The target is a SnoaL-like domain-containing protein from Alphaproteobacteria.

Target sequence: MSKGDAQGIVDLFAPDGVIFDPVGSQERRGKELFDFFQGSFEAMGGFIEMRLEGEVRIAGDYGAAAFVARMTIDGQDMIVETLDVMKFDENGKIASTHNYWGATNVKAGRKPEKLA

Starting nanobody, numbered sequentially along the chain: QVQLVESGGGLVQPGGSLRLSCAASGINIRISQVGWYRQAPGKQRELVARSADGSPPIYADSVKGRFTISRDNDKSTVYLQMNSLKPEDTAVYYCNILYLNLATGRLKLSWGQGTQVTVSS

However plausible, the structures and binding effects described here are computed, not measured.

## Mutant 1

Q33L/R50D/I58Y/L102Q is a far better predicted binder than the starting nanobody and becomes the baseline. The start has no reliable docked position. Now, in CDR2, binder D50 forms a salt bridge with target R110, and binder Y58 lies against the same arginine. The binder's L33 (CDR1) and Q102 (CDR3) only graze the target. Reversing the charge opposite R110 probably helps, though no change is isolated.

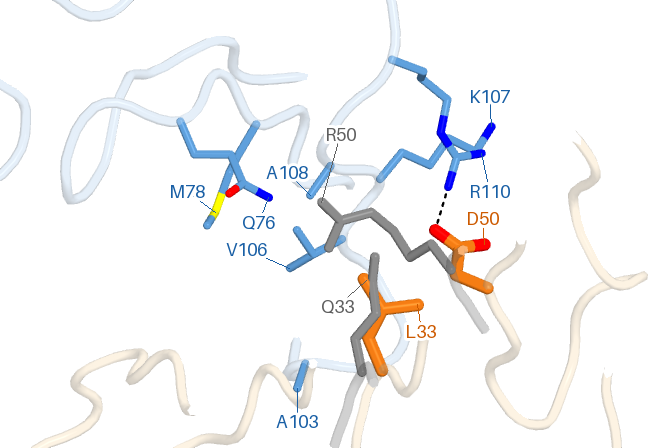
Q33L and R50D near target V106, A108 and R110, with old side chains gray, new ones orange and target residues blue. Here and below, any dashes link polar atoms that lie close in one sampled model; some don't hold up in repeat predictions, and the text doesn't count them.

## Mutant 2

L33I/D50Y/Y58P/L109I is predicted to be strongly deleterious. Binder Y50 trades the salt bridge for a hydrogen bond to the target D77 backbone and contact with target A108, while binder P58 has no lasting contact. Binder residue 109 moves from target M78 to I73. The new contacts apparently cannot replace the hold on target R110.

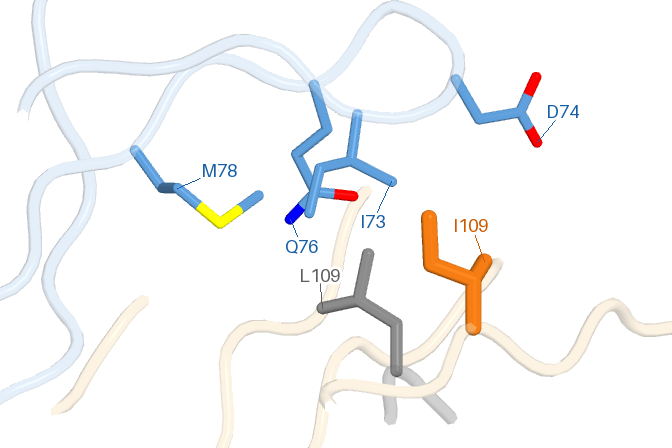
L109I beside target I73, Q76 and M78.

## Mutant 3

L100V/L107I is predicted to be neutral, so the baseline stands. In CDR3, binder V100 keeps target W101 and exchanges target P22 for G102 and A103. Binder I107 gives up target A103 and V106 but gains M78. These conservative changes seem to redistribute nonpolar contact without improving it.

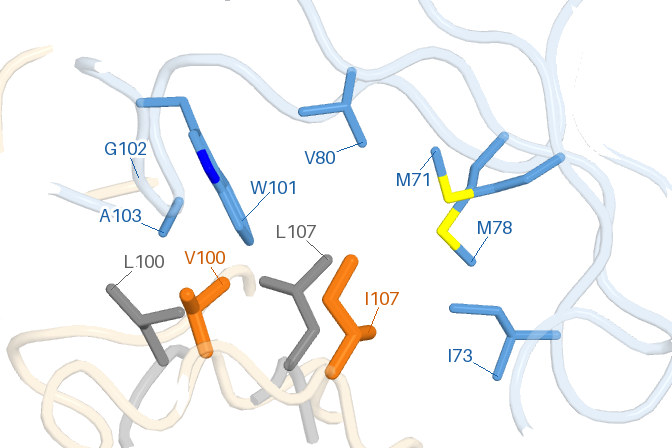
L100V and L107I among target I73, M78, W101 and A103.

## Mutant 4

L33E/Y58V/Q102L/L109F is a much poorer predicted binder, with no dependable placement on the target. Likely causes are losing the binder's tyrosine ring against target R110 and putting a charge near nonpolar target V106.

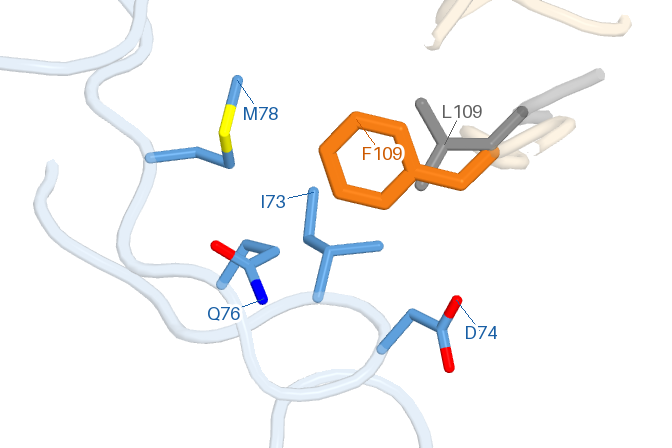
L109F beside target I73, Q76 and M78.

## Mutant 5

I31G/S32P/L107Q is predicted to be highly deleterious, and the docking becomes uncertain. Binder L107 sits among target I73, W101, A103 and V106, a hydrophobic patch that should suit glutamine poorly. Binder I31 and S32 make only light contact, but glycine and proline could reshape CDR1.

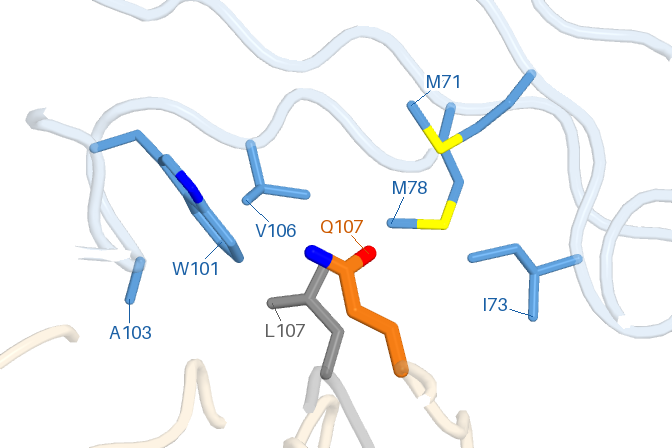
L107Q among target I73, W101, A103 and V106.

## Mutant 6

A52G/Y99V/L100F/L109F gives a poorer predicted binder. Both phenylalanines extend their contacts, and binder Q102 gains hydrogen bonds to the target backbone. However, binder G52 loses the alanine's contact with target T104, and binder residues 99 and 107 lose target A103. These losses may outweigh the gains, but the contacts give no clear explanation.

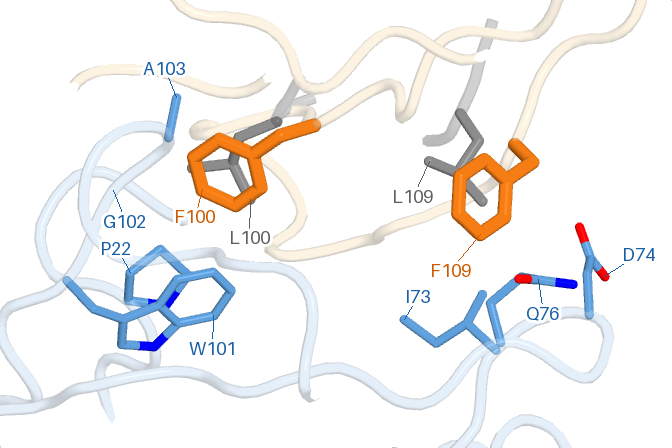
L100F and L109F with target P22, Q76 and W101.

## Mutant 7

D53E/L100V/A103Y is predicted to be beneficial, and all three changes enter the baseline. Binder Y103, in CDR3, keeps the main-chain hydrogen bond with target Q26 and now also rests against that residue. Binder V100 adds target G102 and A103 to P22 and W101, while binder E53 still only brushes target T104. The added packing plausibly explains the gain, though the credit cannot be divided.

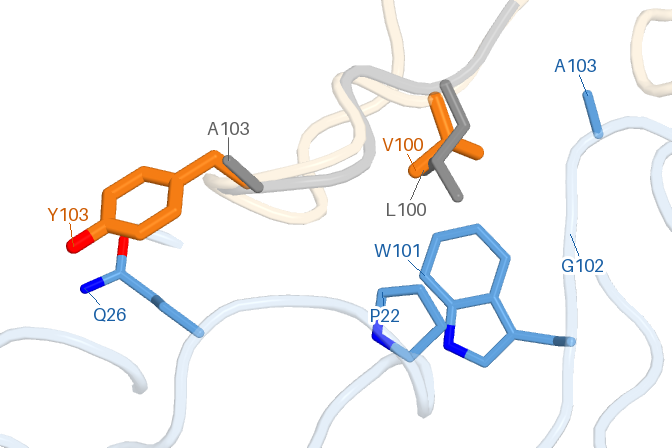
L100V and A103Y with target P22, Q26 and W101.

## Mutant 8

L98W/Y99S/T104P/G105T is a poorer predicted binder than the new baseline. Binder W98 reaches target I73 and Q76, but the nanobody shifts, losing the hydrogen bonds from binder Y103 to target Q26 and binder T104 to target R28. Extra bulk and a rigid proline may push CDR3 out of register.

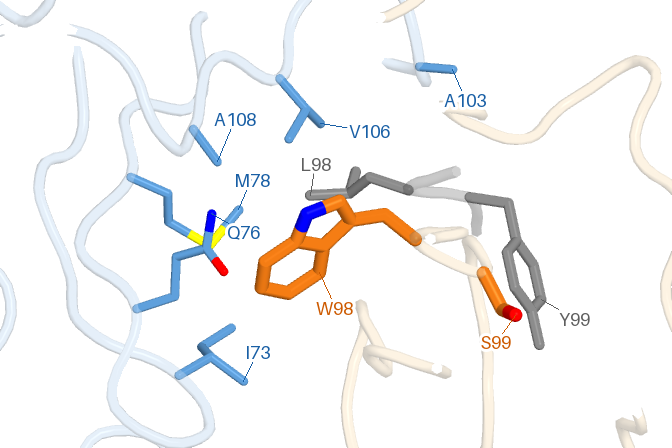
L98W and Y99S near target I73, Q76, M78 and A103.

## Mutant 9

E53G/L109Y is predicted to be deleterious. Binder L109 meets target I73, Q76 and M78, whereas tyrosine keeps only M78. Binder L98 also loses target M78 and A103, suggesting that the larger ring disturbs nearby packing. Contact at binder position 53 stays marginal.

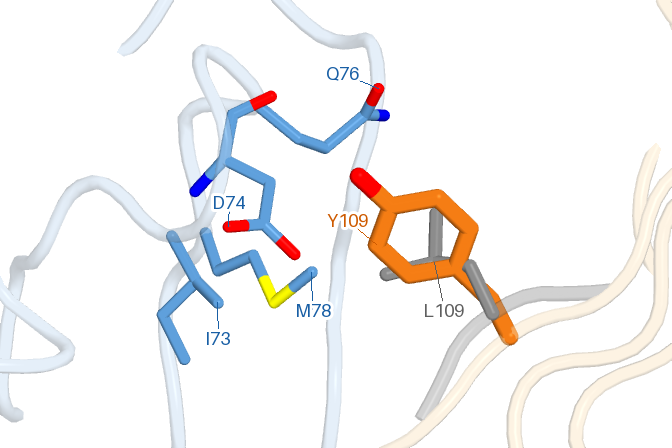
L109Y beside target I73, Q76 and M78.

## Mutant 10

S32G/D50G/R106V/L107D is a far poorer predicted binder and cannot be placed reliably. It removes the salt bridge to target R110 and the binder R106 side chain that hydrogen-bonds to target S40. It also puts an acid where leucine meets target W101 and V106. Any relief of repulsion between binder R106 and target R28 is apparently outweighed.

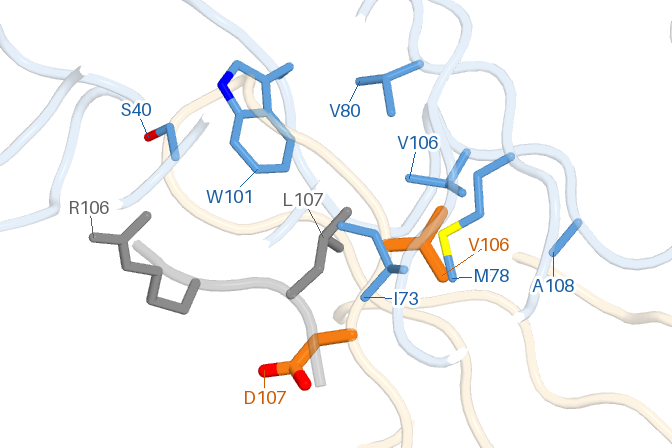
R106V and L107D laid onto the earlier design's pose, near target S40, W101 and V106.

## Mutant 11

S32N/E53P/Q102R/Y103F is predicted to be strongly deleterious. Binder F103 keeps both interactions with target Q26, and the other changed positions have little contact before or after. Elsewhere, binder A52, L98 and V100 lose target T104, A103 and G102, respectively, while some new contacts form. Loosening along that target loop may contribute, but hardly explains so large a drop.

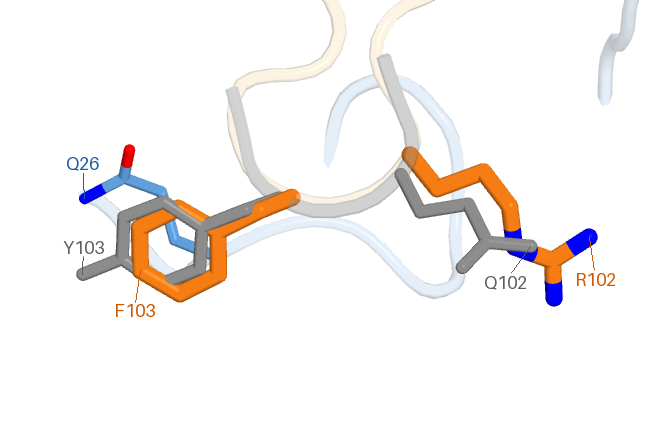
Q102R and Y103F beside target Q26.

## Mutant 12

L33E/D50R/Y58V yields a much poorer predicted binder with no settled docking. Binder R50 would face target R110 with a like charge, and the tyrosine that supports that arginine is gone. Glutamate near target V106 may add to the cost.

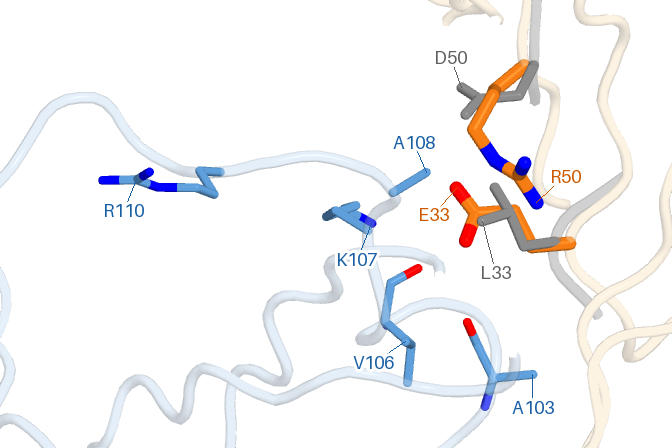
L33E and D50R near target V106, A108 and R110.

## Mutant 13

D50R/Y58M is predicted to be highly deleterious, again leaving no trustworthy complex. Binder L33 is intact this time, so replacing these two partners of target R110 is enough to do the damage. Charge repulsion is a likely cause, although it cannot be separated from loss of the ring.

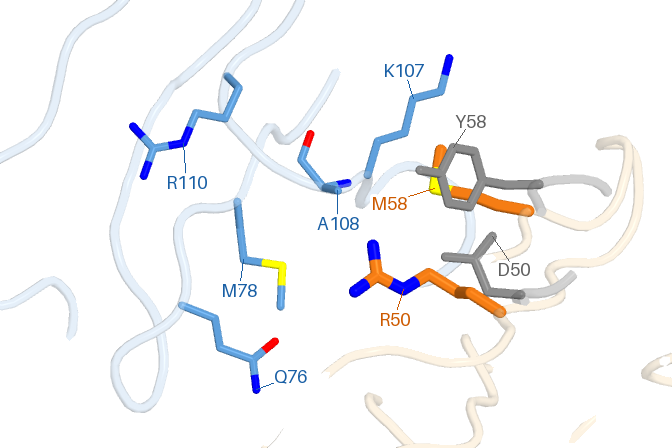
D50R and Y58M near target K107, A108 and R110.

## Mutant 14

S32A/G105R is a far poorer predicted binder, without a well-defined binding mode. Binder G105 lies close to target D21, P22, S25 and W101 while scarcely contacting them. There may be no room for a side chain, or the CDR3 turn may need glycine's backbone freedom. S32A could also contribute.

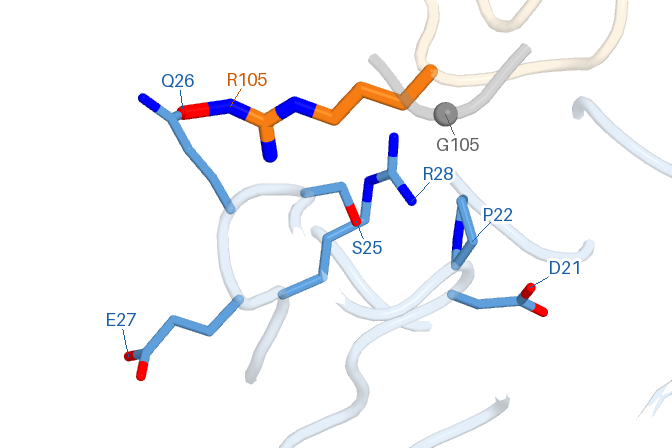
G105R near target D21, P22, S25 and R28.

## Mutant 15

L33N/Y58I/Y103G/L109Y is predicted to be severely deleterious, and no reliable complex emerges. The binder loses the rings that rest on target R110 and Q26, and its leucine against target I73, Q76 and M78 becomes bulkier. Several parts of the interface probably suffer together.

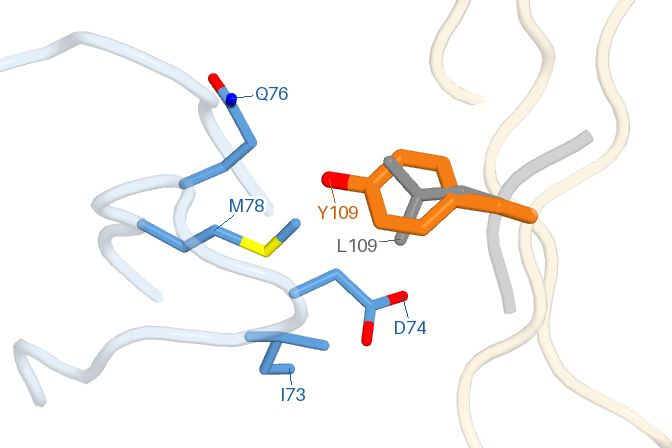
L109Y with target I73, D74, Q76 and M78.

## Mutant 16

S55N/L107I is a better predicted binder and becomes the baseline. In CDR2, binder N55 hydrogen-bonds to the target T104 backbone, where serine has no lasting contact. Binder I107 keeps target W101 and exchanges V106 for I73 and M78, while binder L109 loses target M78. Since L107I is part of neutral mutant 3, the new hydrogen bond is an attractive explanation, but neither change is tested alone.

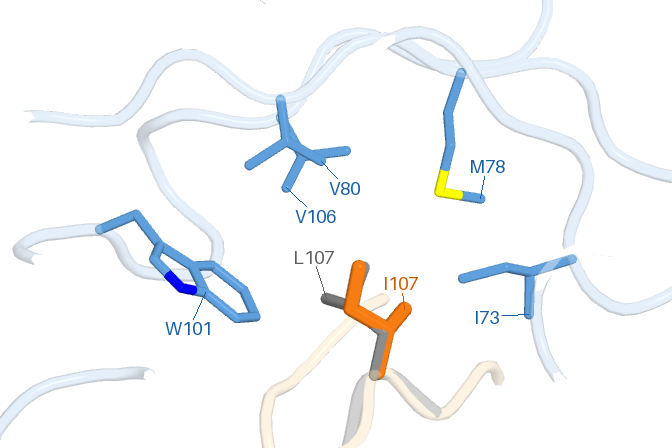
L107I among target I73, M78, W101 and V106.

## Mutant 17

L33V/Y103F is predicted to be deleterious relative to this baseline. Binder L33 sits against target V106, which the shorter valine only skims. Binder F103 preserves the interactions with target Q26, but binder V100 loses target G102. Reduced reach, the missing hydroxyl or both could be responsible.

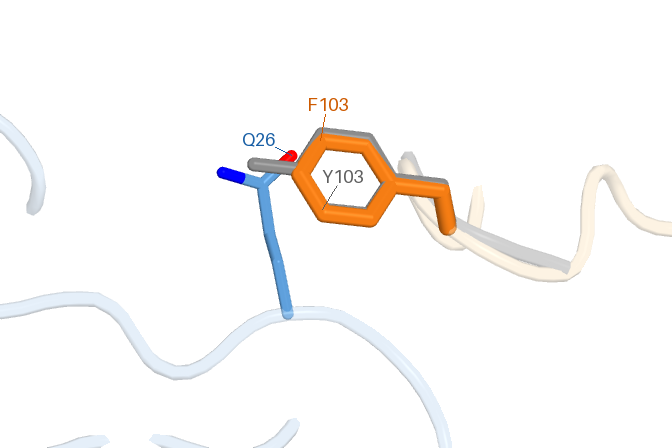
Y103F beside target Q26.

## Mutant 18

A52F/L98G/G105S/L109T makes a much poorer predicted binder whose placement is uncertain. Glycine removes the binder L98 side chain that spans target M78, A103 and V106. Meanwhile, phenylalanine may crowd target T104, and serine may distort the turn at binder position 105.

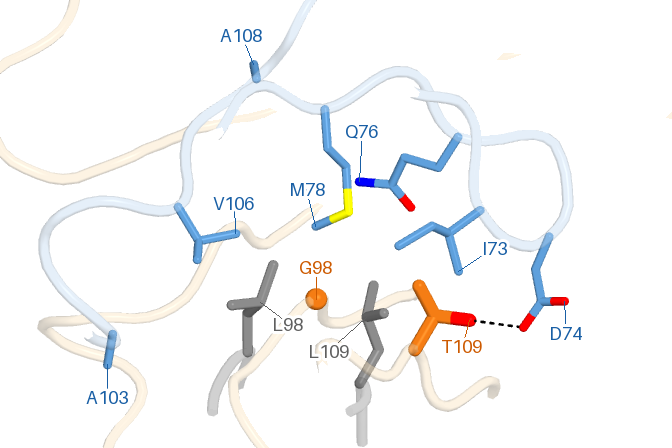
L98G and L109T near target Q76, M78, A103 and V106.

## Mutant 19

I31L/N55Y/Y58K/G105T is predicted to be strongly deleterious, with no convincing docked structure. The binder loses the asparagine that bonds to target T104, gains a positive charge beside target R110, and again gives up its G105. Any of these could contribute.

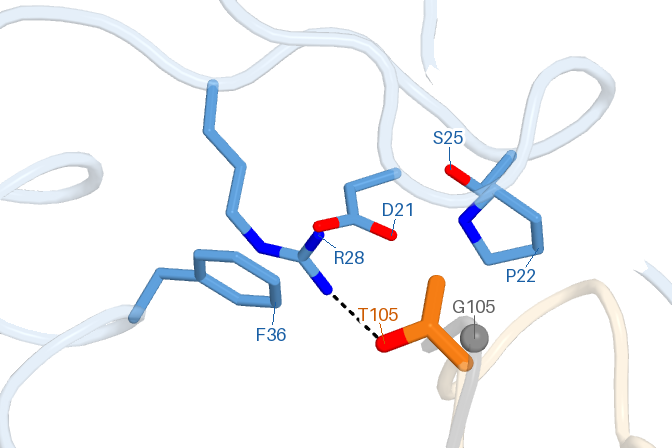
G105T near target D21, P22, S25 and F36.

## The resulting design

The best predicted binder is mutant 16, which carries Q33L/R50D/D53E/S55N/I58Y/L100V/L102Q/A103Y/L107I relative to the start.

Final sequence: QVQLVESGGGLVQPGGSLRLSCAASGINIRISLVGWYRQAPGKQRELVADSAEGNPPYYADSVKGRFTISRDNDKSTVYLQMNSLKPEDTAVYYCNILYVNQYTGRIKLSWGQGTQVTVSS

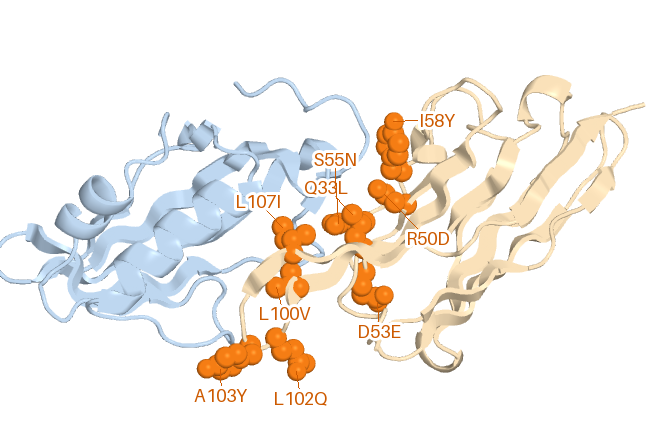
The final complex, with the target pale blue, the binder pale orange and side chains that differ from the start as orange spheres.

The predictions favor a binder that holds target R110 with an acid at position 50 and a tyrosine at 58. Binder framework residues lend support, with L47 against target G109 and R110, and Y37 hydrogen-bonded to target Q76. Opposite target T104, they favor the binder's small A52 and hydrogen-bonding N55.

Medium-sized aliphatic side chains at binder positions 33, 98, 100 and 107 suit the nonpolar surface around target I73, M78, W101, A103 and V106, with binder L109 alongside at target Q76. CDR3 is also held by backbone hydrogen bonds from binder Y103 to target Q26 and from binder T104 to target R28, with tyrosine favored at 103 and glycine at 105.

Because every mutant combines changes, single-position preferences remain inferences. With that limit, the predictions disfavor positive charge facing target R110, polar or charged residues at binder positions 33 and 107, aromatic bulk at 109, and any side chain at 105.